# Fitting a minibinder to antibiotic biosynthesis monooxygenase

A proline sits in a surface loop of antibiotic biosynthesis monooxygenase, offering its ring as a small nonpolar platform. Beside it lie a leucine on a strand and a pair of arginines on helices. Here we compare variants of an 89-residue helical minibinder at this site. All structures and effects are computed rather than measured, with each outcome drawn from a comparison of predicted interfaces.

Target sequence: MVLEVALIDVTPGHEDDFAAAYAQARPILAGSEGCRSVRMTRGVESPTRFVLLVEWDSVEAHDVNFRQTERFGRWRGLIGPHFAGPPLVEHFVDVPA

Starting binder: SPSSRERREARRREARVEIAKARRILREMDPEDPRFRRAILRRMKRIYRALGLGGAIGELEEFMAENSSAEVRRALLRHLDFLERLFLS

A model of the two together, with the target as the first chain:
């Protein structure tokens, strides 16, 4: 299991429109095979910056079951117009305690 | 070892040099020049690799494909400020 962390800068003034677009788009992402959870967060220090947190079965699940499918196009078509720049996307695994 | 620290410092210096080159292209080149997109993408890839962001190059390319050259110019100028603050401050 991996955590996708996507750092998204949103065009200033588009924050409410972005949040509304995300609400519409969330089921498309969440319905992807191997997606376990989806959470969108908004920056406190920088309110035009958002962080999307998605749990996937694996990086391959994110890539094959979402990014390489028409689901990604639908998702991107809804939220992408509000991006101020390219998202930064990385994947992380838990550090055992 | 000195080689690990030297490599890290060299990558940070490389990133700063490439950011300066990218800013020059974004500020000075006509975004409607047919070479604009290739020129800036080449610099951005070098920046991304120097910052350890090689895995994120696909997102950069997707963003550029989805936007006009004028929008790319504005967005990437802001994006370079963001990268510098996050990785090089």
């Amino acid at each position: 299991m991996v955590l996708e962390v996507a750092l998204i800068d949103v065009t200033p003034g588009h924050e409410d429109d972005f949040a509304a677009a995300y609400a519409q788009a969330r089921p498309i992402l969440a319905g992807s095979e191997g997606c376990r959870s989806v959470r969108m967060t908004r920056g406190v220090e920088s309110p035009t910056r958002f962080v999307l947190l998605v749990e996937w079965d694996s990086v391959e699940a994110h890539d094959v079951n979402f990014r390489q499918t028409e689901r990604f196009g639908r998702w991107r078509g809804l939220i992408g117009p509000h991006f101020a720049g390219p998202p930064l996307v990385e994947h992380f695994v838990d550090v055992p305690a | 070892s000195p080689s690990s620290r030297e490599r890290r410092e060299a990558r940070r210096r490389e990133a700063r040099v490439e950011i300066a080159k990218a800013r020059r292209i974004l500020r000075e080149m006509d975004p409607e020049d047919p070479r604009f997109r290739r020129a800036i993408l080449r610099r951005m890839k070098r920046i991304y690799r120097a910052l350890g962001l090689g895995g994120a190059i696909g997102e950069l390319e997707e963003f550029m494909a989805e936007n006009s050259s004028a929008e790319v110019r504005r967005a990437l100028l802001r994006h370079l400020d963001f990268l510098e603050r996050l990785f090089l401050s």

That proline is the target's Pro86, and its neighbours are Leu88, Arg67 and Arg76. Every replacement is made in the binder, and each candidate is built from and compared with the best design so far, called the reference.

## p.His79Glu

His79, on the binder's fourth helix, rests against target Pro86 and Leu88. As a variant of the reference, p.His79Glu is predicted to be a far weaker binder. No reliable pose emerges, but a carboxylate is plausibly costly to bury against two nonpolar side chains.

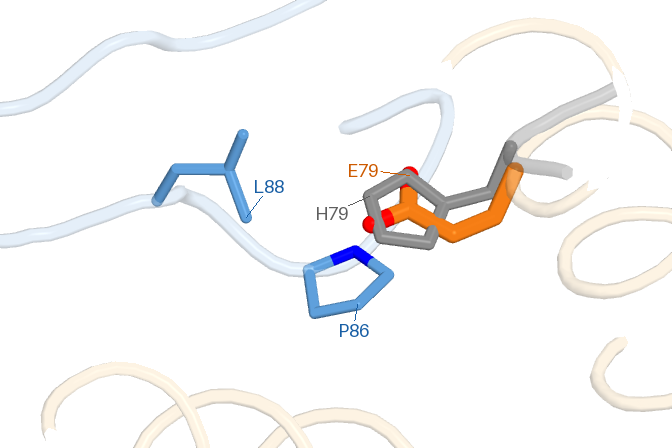
The p.His79Glu replacement, with the old side chain in gray, the new one in orange, and target Pro86 and Leu88 in blue. In every panel, a dashed line is a polar contact in that particular model; the text follows the consensus of the predictions, so the two can differ.

## p.Glu66Lys

Glu66, on the third helix, lies against target Arg76 and forms a salt bridge with it. If p.Glu66Lys were made, predicted binding would be compromised. The variant's placement is uncertain, though swapping an attractive charge pair for a repulsive one could account for the loss.

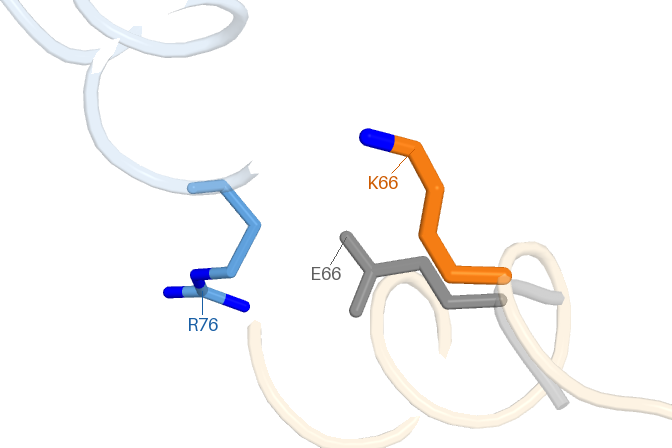
The p.Glu66Lys replacement beside target Arg76.

## p.Phe63Met

Phe63, on the third helix, covers the target loop at Ala84, Gly85 and Pro86. The computed binding call for p.Phe63Met is a large loss. The new contacts cannot be assigned with confidence. Methionine is still hydrophobic, so the missing feature may be a broad, rigid ring.

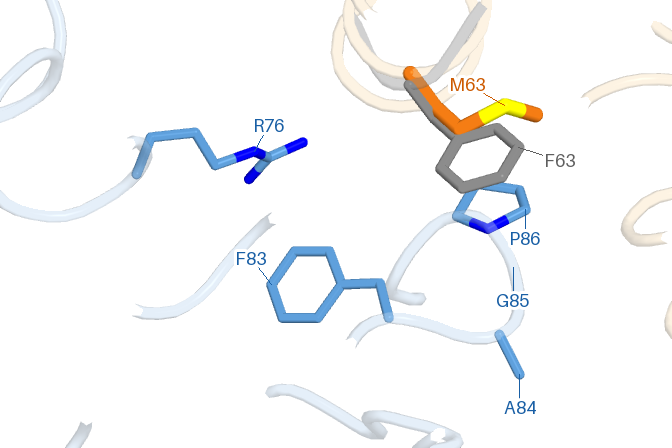
The p.Phe63Met variant laid onto the earlier pose, with target Arg76 and Phe83 through Pro86.

## p.Tyr48Gly

Tyr48 reaches from the second helix to target Leu88. With p.Tyr48Gly, we expect a much poorer binder than the reference. There is no trustworthy pose to inspect, but glycine removes the packing side chain and may also loosen the helix.

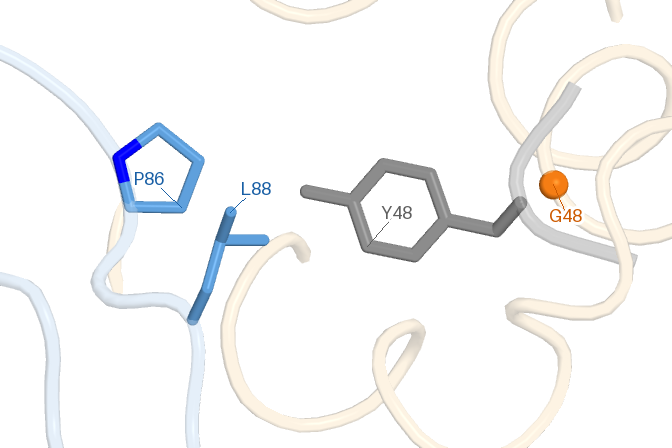
The p.Tyr48Gly replacement near target Pro86 and Leu88.

## p.Leu53Phe/p.Phe63Gly/p.Phe82Tyr

Binder Leu53 grazes target Leu88 and Glu90, Phe63 covers the proline loop, and Phe82, on the fourth helix, meets target Leu7, Arg49 and Leu88. This candidate is predicted to bind far less avidly than the reference. Its geometry is unresolved. Losing the Phe63 ring is a reasonable suspect, although the three effects cannot be separated.

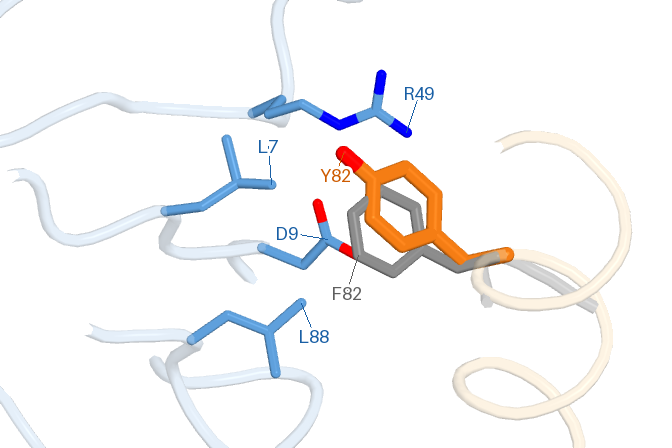
The p.Phe82Tyr replacement, overlaid on the earlier pose, with target Leu7, Asp9, Arg49 and Leu88.

## p.Phe63His

Here histidine replaces the phenyl ring lying across target Ala84 to Pro86. The binder with p.Phe63His is expected to bind less avidly than the reference. No dependable pose results, but the penalty is milder than with methionine, perhaps because a smaller, more polar ring preserves some flat packing.

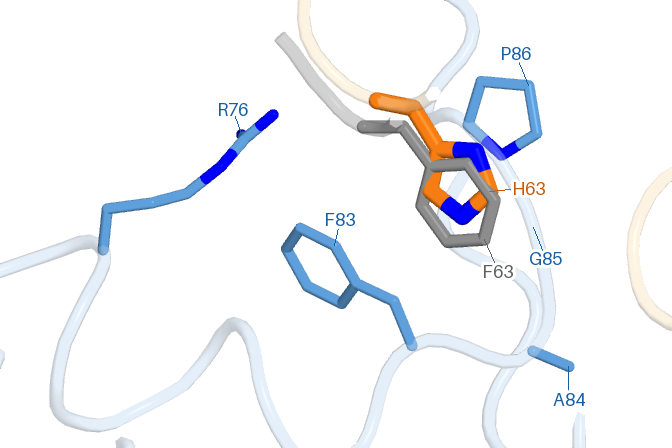
The p.Phe63His replacement with target Arg76 and Phe83 through Pro86.

## p.Glu66Leu

Binder Glu66 offers target Arg76 both packing and an opposite charge. As a variant of the reference, p.Glu66Leu is modelled as a weaker binder. Its contacts are uncertain, but with leucine and lysine both falling short, the negative charge seems to matter.

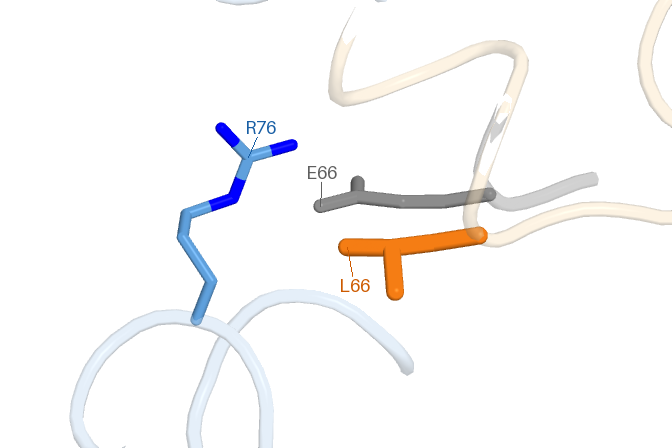
The p.Glu66Leu replacement beside target Arg76.

## p.Glu62Asp

Glu62, on the third helix, leans on target Phe72. If p.Glu62Asp were made, predicted binding would improve. Asp62 trades that contact for a salt bridge to target Arg67, while binder Phe63 loses its contact with target Ala84. The shorter side chain probably positions the same charge more usefully. This candidate becomes the reference.

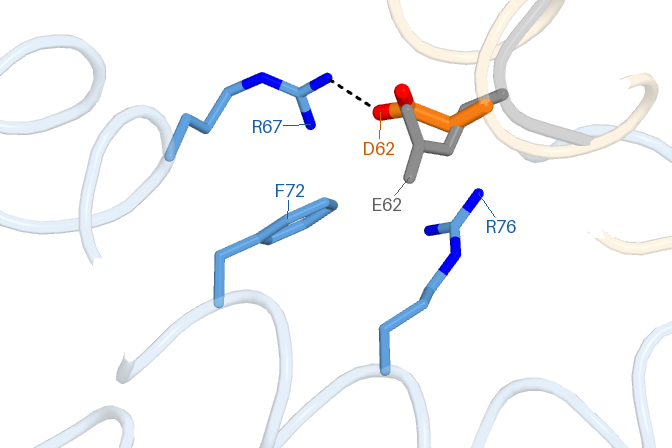
The p.Glu62Asp replacement among target Arg67, Phe72 and Arg76.

## p.Glu59Lys/p.Phe63Tyr/p.His79Val

Glu59, on the third helix, forms salt bridges with target Arg67 and Arg76 and touches Val89. Binder Phe63 now covers target Gly85 and Pro86, and His79 meets Pro86 and Leu88. The computed binding call for this trio is a large loss. No credible pose appears. Lysine facing two arginines looks unfavorable, but either companion replacement could contribute.

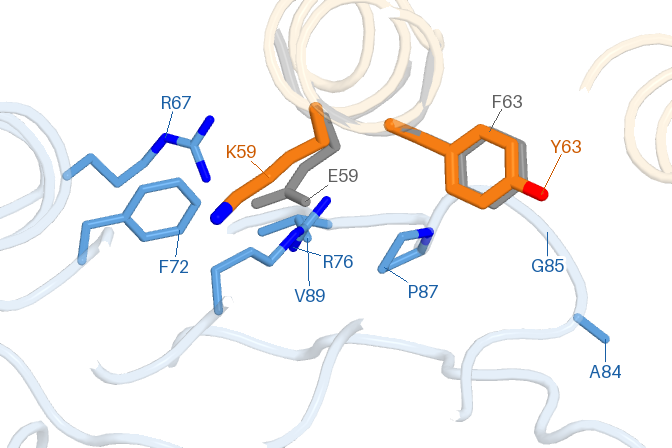
The p.Glu59Lys/p.Phe63Tyr replacements on the earlier pose, with target residues including Arg67, Arg76, Gly85 and Val89.

## p.Ala75Met

Ala75, on the fourth helix, only brushes target Ala84 and Gly85. With p.Ala75Met, we expect a poorer binder than the reference. Met75 settles against Ala84 and binder Glu59 gains contact with target Pro87, but binder Arg78 loses its hydrogen bond to the Ala84 backbone. The extra bulk may disturb the fit more than its packing helps.

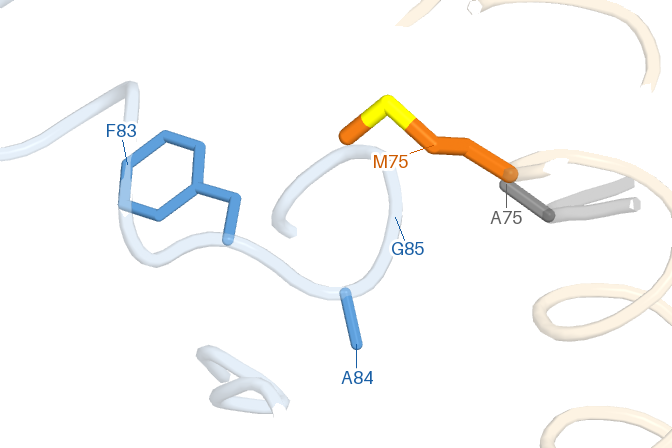
The p.Ala75Met replacement beside target Phe83, Ala84 and Gly85.

## p.Phe63Asn

Asparagine takes the place of the ring over target Gly85 and Pro86. The p.Phe63Asn variant is predicted to bind far less avidly than the reference. It cannot be placed reliably, and a small polar amide is presumably a poor cover for proline.

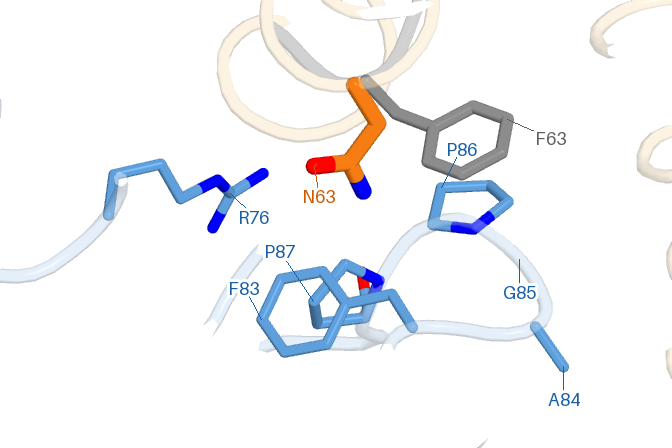
The p.Phe63Asn variant laid onto the earlier pose, with target Arg76 and Phe83 through Pro87.

## p.Glu66Gly/p.Ala75Met/p.Phe82Leu

Binder Glu66 pairs with target Arg76, Ala75 skims the proline loop, and Phe82 contacts target Leu7, Arg49 and Leu88. The binder with all three replacements is expected to bind less avidly than the reference.

Gly66 makes no lasting contact, Met75 meets target Ala84, and Leu82 only grazes target Asp9 and Arg49. Binder Arg78 exchanges its Ala84 hydrogen bond for a salt bridge to Asp9 and contact with target Pro12, while Glu59 reaches target Pro87. These additions apparently fail to offset the losses.

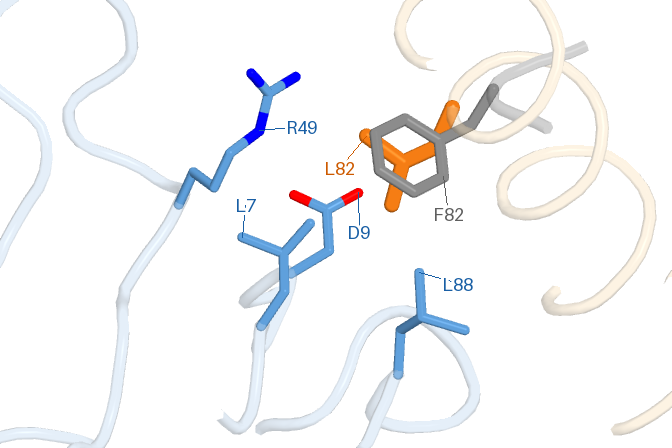
The p.Phe82Leu replacement with target Leu7, Asp9, Arg49 and Leu88.

## p.Ala75Met/p.His79Met/p.Phe82Tyr

These positions line the fourth helix, with Ala75 near target Ala84, His79 on Pro86 and Leu88, and Phe82 on the target's strands. As a variant of the reference, this candidate is predicted to be a far weaker binder. Without a reliable pose, contacts cannot explain the drop, and only p.Ala75Met has been assessed alone.

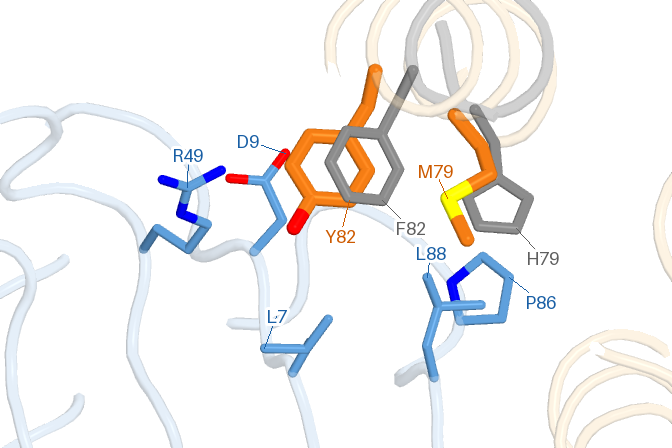
The p.His79Met/p.Phe82Tyr replacements with target Leu7, Asp9, Arg49, Pro86 and Leu88.

## p.Arg27Glu/p.Gly54Asp/p.Asn67Arg

The binder's Arg27 (first helix), Gly54 (third helix) and Asn67 (a loop) have no consistent contact with the target. If all three replacements were made, predicted binding would improve.

The binder's new Arg67, distinct from the target's Arg67, hydrogen-bonds to the backbone of target Gly80 and Phe83, while Glu27 and Asp54 stay unengaged. Binder Phe63 adds contacts with target Phe83 and Ala84, and Arg78 touches target Pro12 but loses its Ala84 hydrogen bond. Arginine's long reach is a plausible explanation, though no candidate isolates it. All three replacements enter the reference.

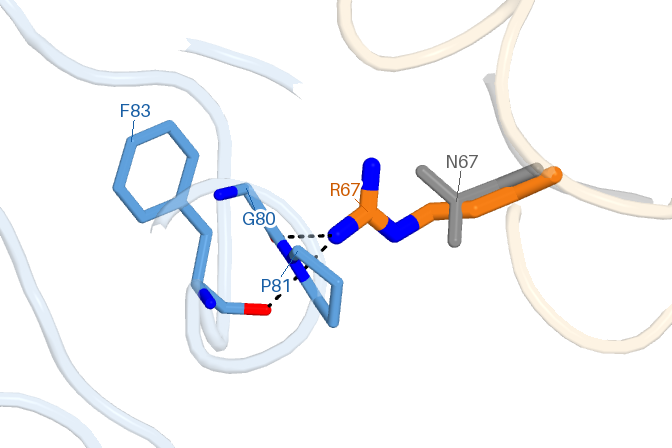
The p.Asn67Arg replacement near target Gly80, Pro81 and Phe83.

## p.Phe63Ile/p.Arg67Met/p.Leu83Met

Binder Phe63 now spans target Phe83 to Pro86, binder Arg67 holds the adjacent backbone, and binder Leu83 touches target Leu88. The computed binding call for this combination is a large loss. The pose is uncertain and the cause may be shared: isoleucine lacks the flat ring, and methionine's side chain cannot donate arginine's hydrogen bonds.

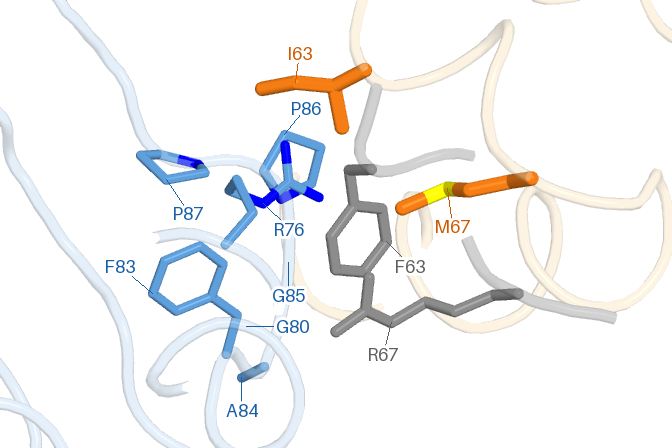
The p.Phe63Ile/p.Arg67Met replacements with target Arg76, Gly80 and Phe83 through Pro87.

## p.Ala56Ser

Ala56, on the third helix, sits just within reach of target Pro87, Leu88 and Val89. With p.Ala56Ser, we expect a better binder than the reference. Ser56 nestles against Leu88 and hydrogen-bonds to the Val89 backbone, while binder Arg78 leaves target Pro12. A small hydroxyl seems to satisfy the strand's backbone without crowding it. The reference takes on Ser56.

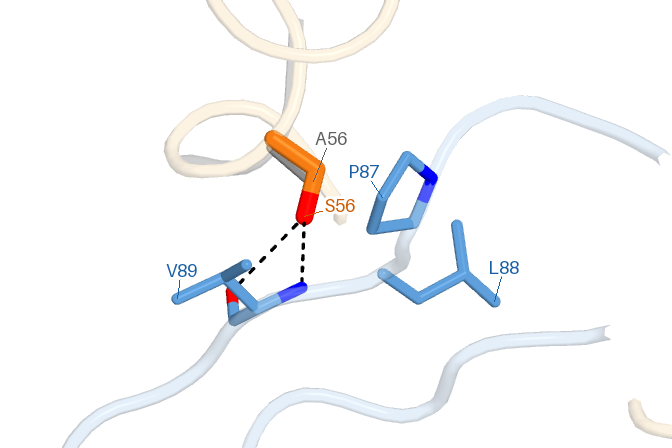
The p.Ala56Ser replacement beside target Pro87, Leu88 and Val89.

## p.Leu76Glu

Leu76, on the binder's fourth helix, presses against target Pro86. The p.Leu76Glu variant is predicted to bind less avidly than the reference. Glu76 keeps only a glancing contact with the proline, whose ring probably prefers a nonpolar partner.

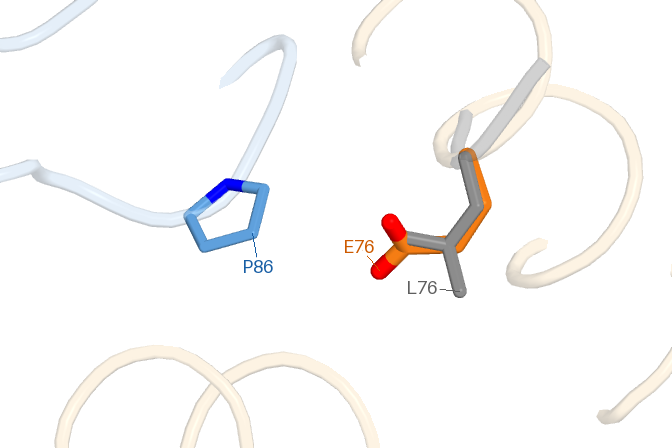
The p.Leu76Glu replacement beside target Pro86.

## What this target wants from a binder

The best design carries p.Arg27Glu/p.Gly54Asp/p.Ala56Ser/p.Glu62Asp/p.Asn67Arg. Its interface is confidently modelled, and its predicted binding is far better than that of the starting binder.

Final sequence: SPSSRERREARRREARVEIAKARRILEEMDPEDPRFRRAILRRMKRIYRALGLDGSIGELEDFMAERSSAEVRRALLRHLDFLERLFLS

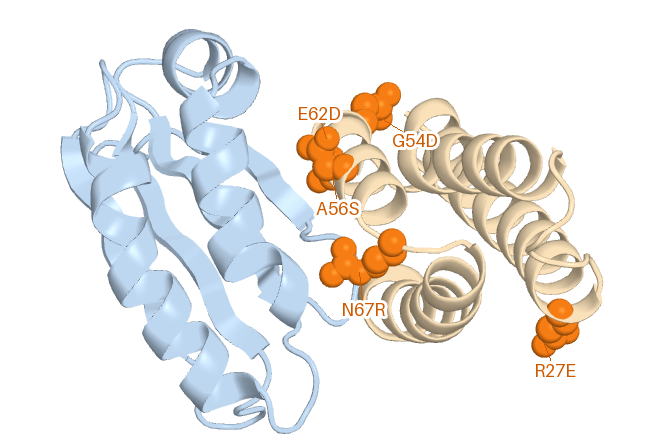
The final complex, with the target in pale blue, the binder in pale orange and side chains that differ from the start as orange spheres.

The predictions favor a largely nonpolar cover for target Pro86, supplied by binder Leu60, Phe63, Leu76 and His79, and another for target Leu88, supplied by Tyr48, Phe82, Leu83 and Phe87. Phenylalanine outperforms every alternative tried at position 63, whereas Phe82 is changed only in combinations, so its own importance is less certain.

Around that core, they favor acidic side chains at binder positions 59, 62 and 66 facing target Arg67 and Arg76, with the shorter aspartate at 62. They also favor hydrogen bonds to the target backbone, from a small serine at 56 and, less certainly, a long arginine at 67.

The changes they disfavor are placing acids against the proline at binder positions 76 or 79, stripping the rings from 48 or 63, removing the negative charge at 66, and enlarging Ala75 to methionine.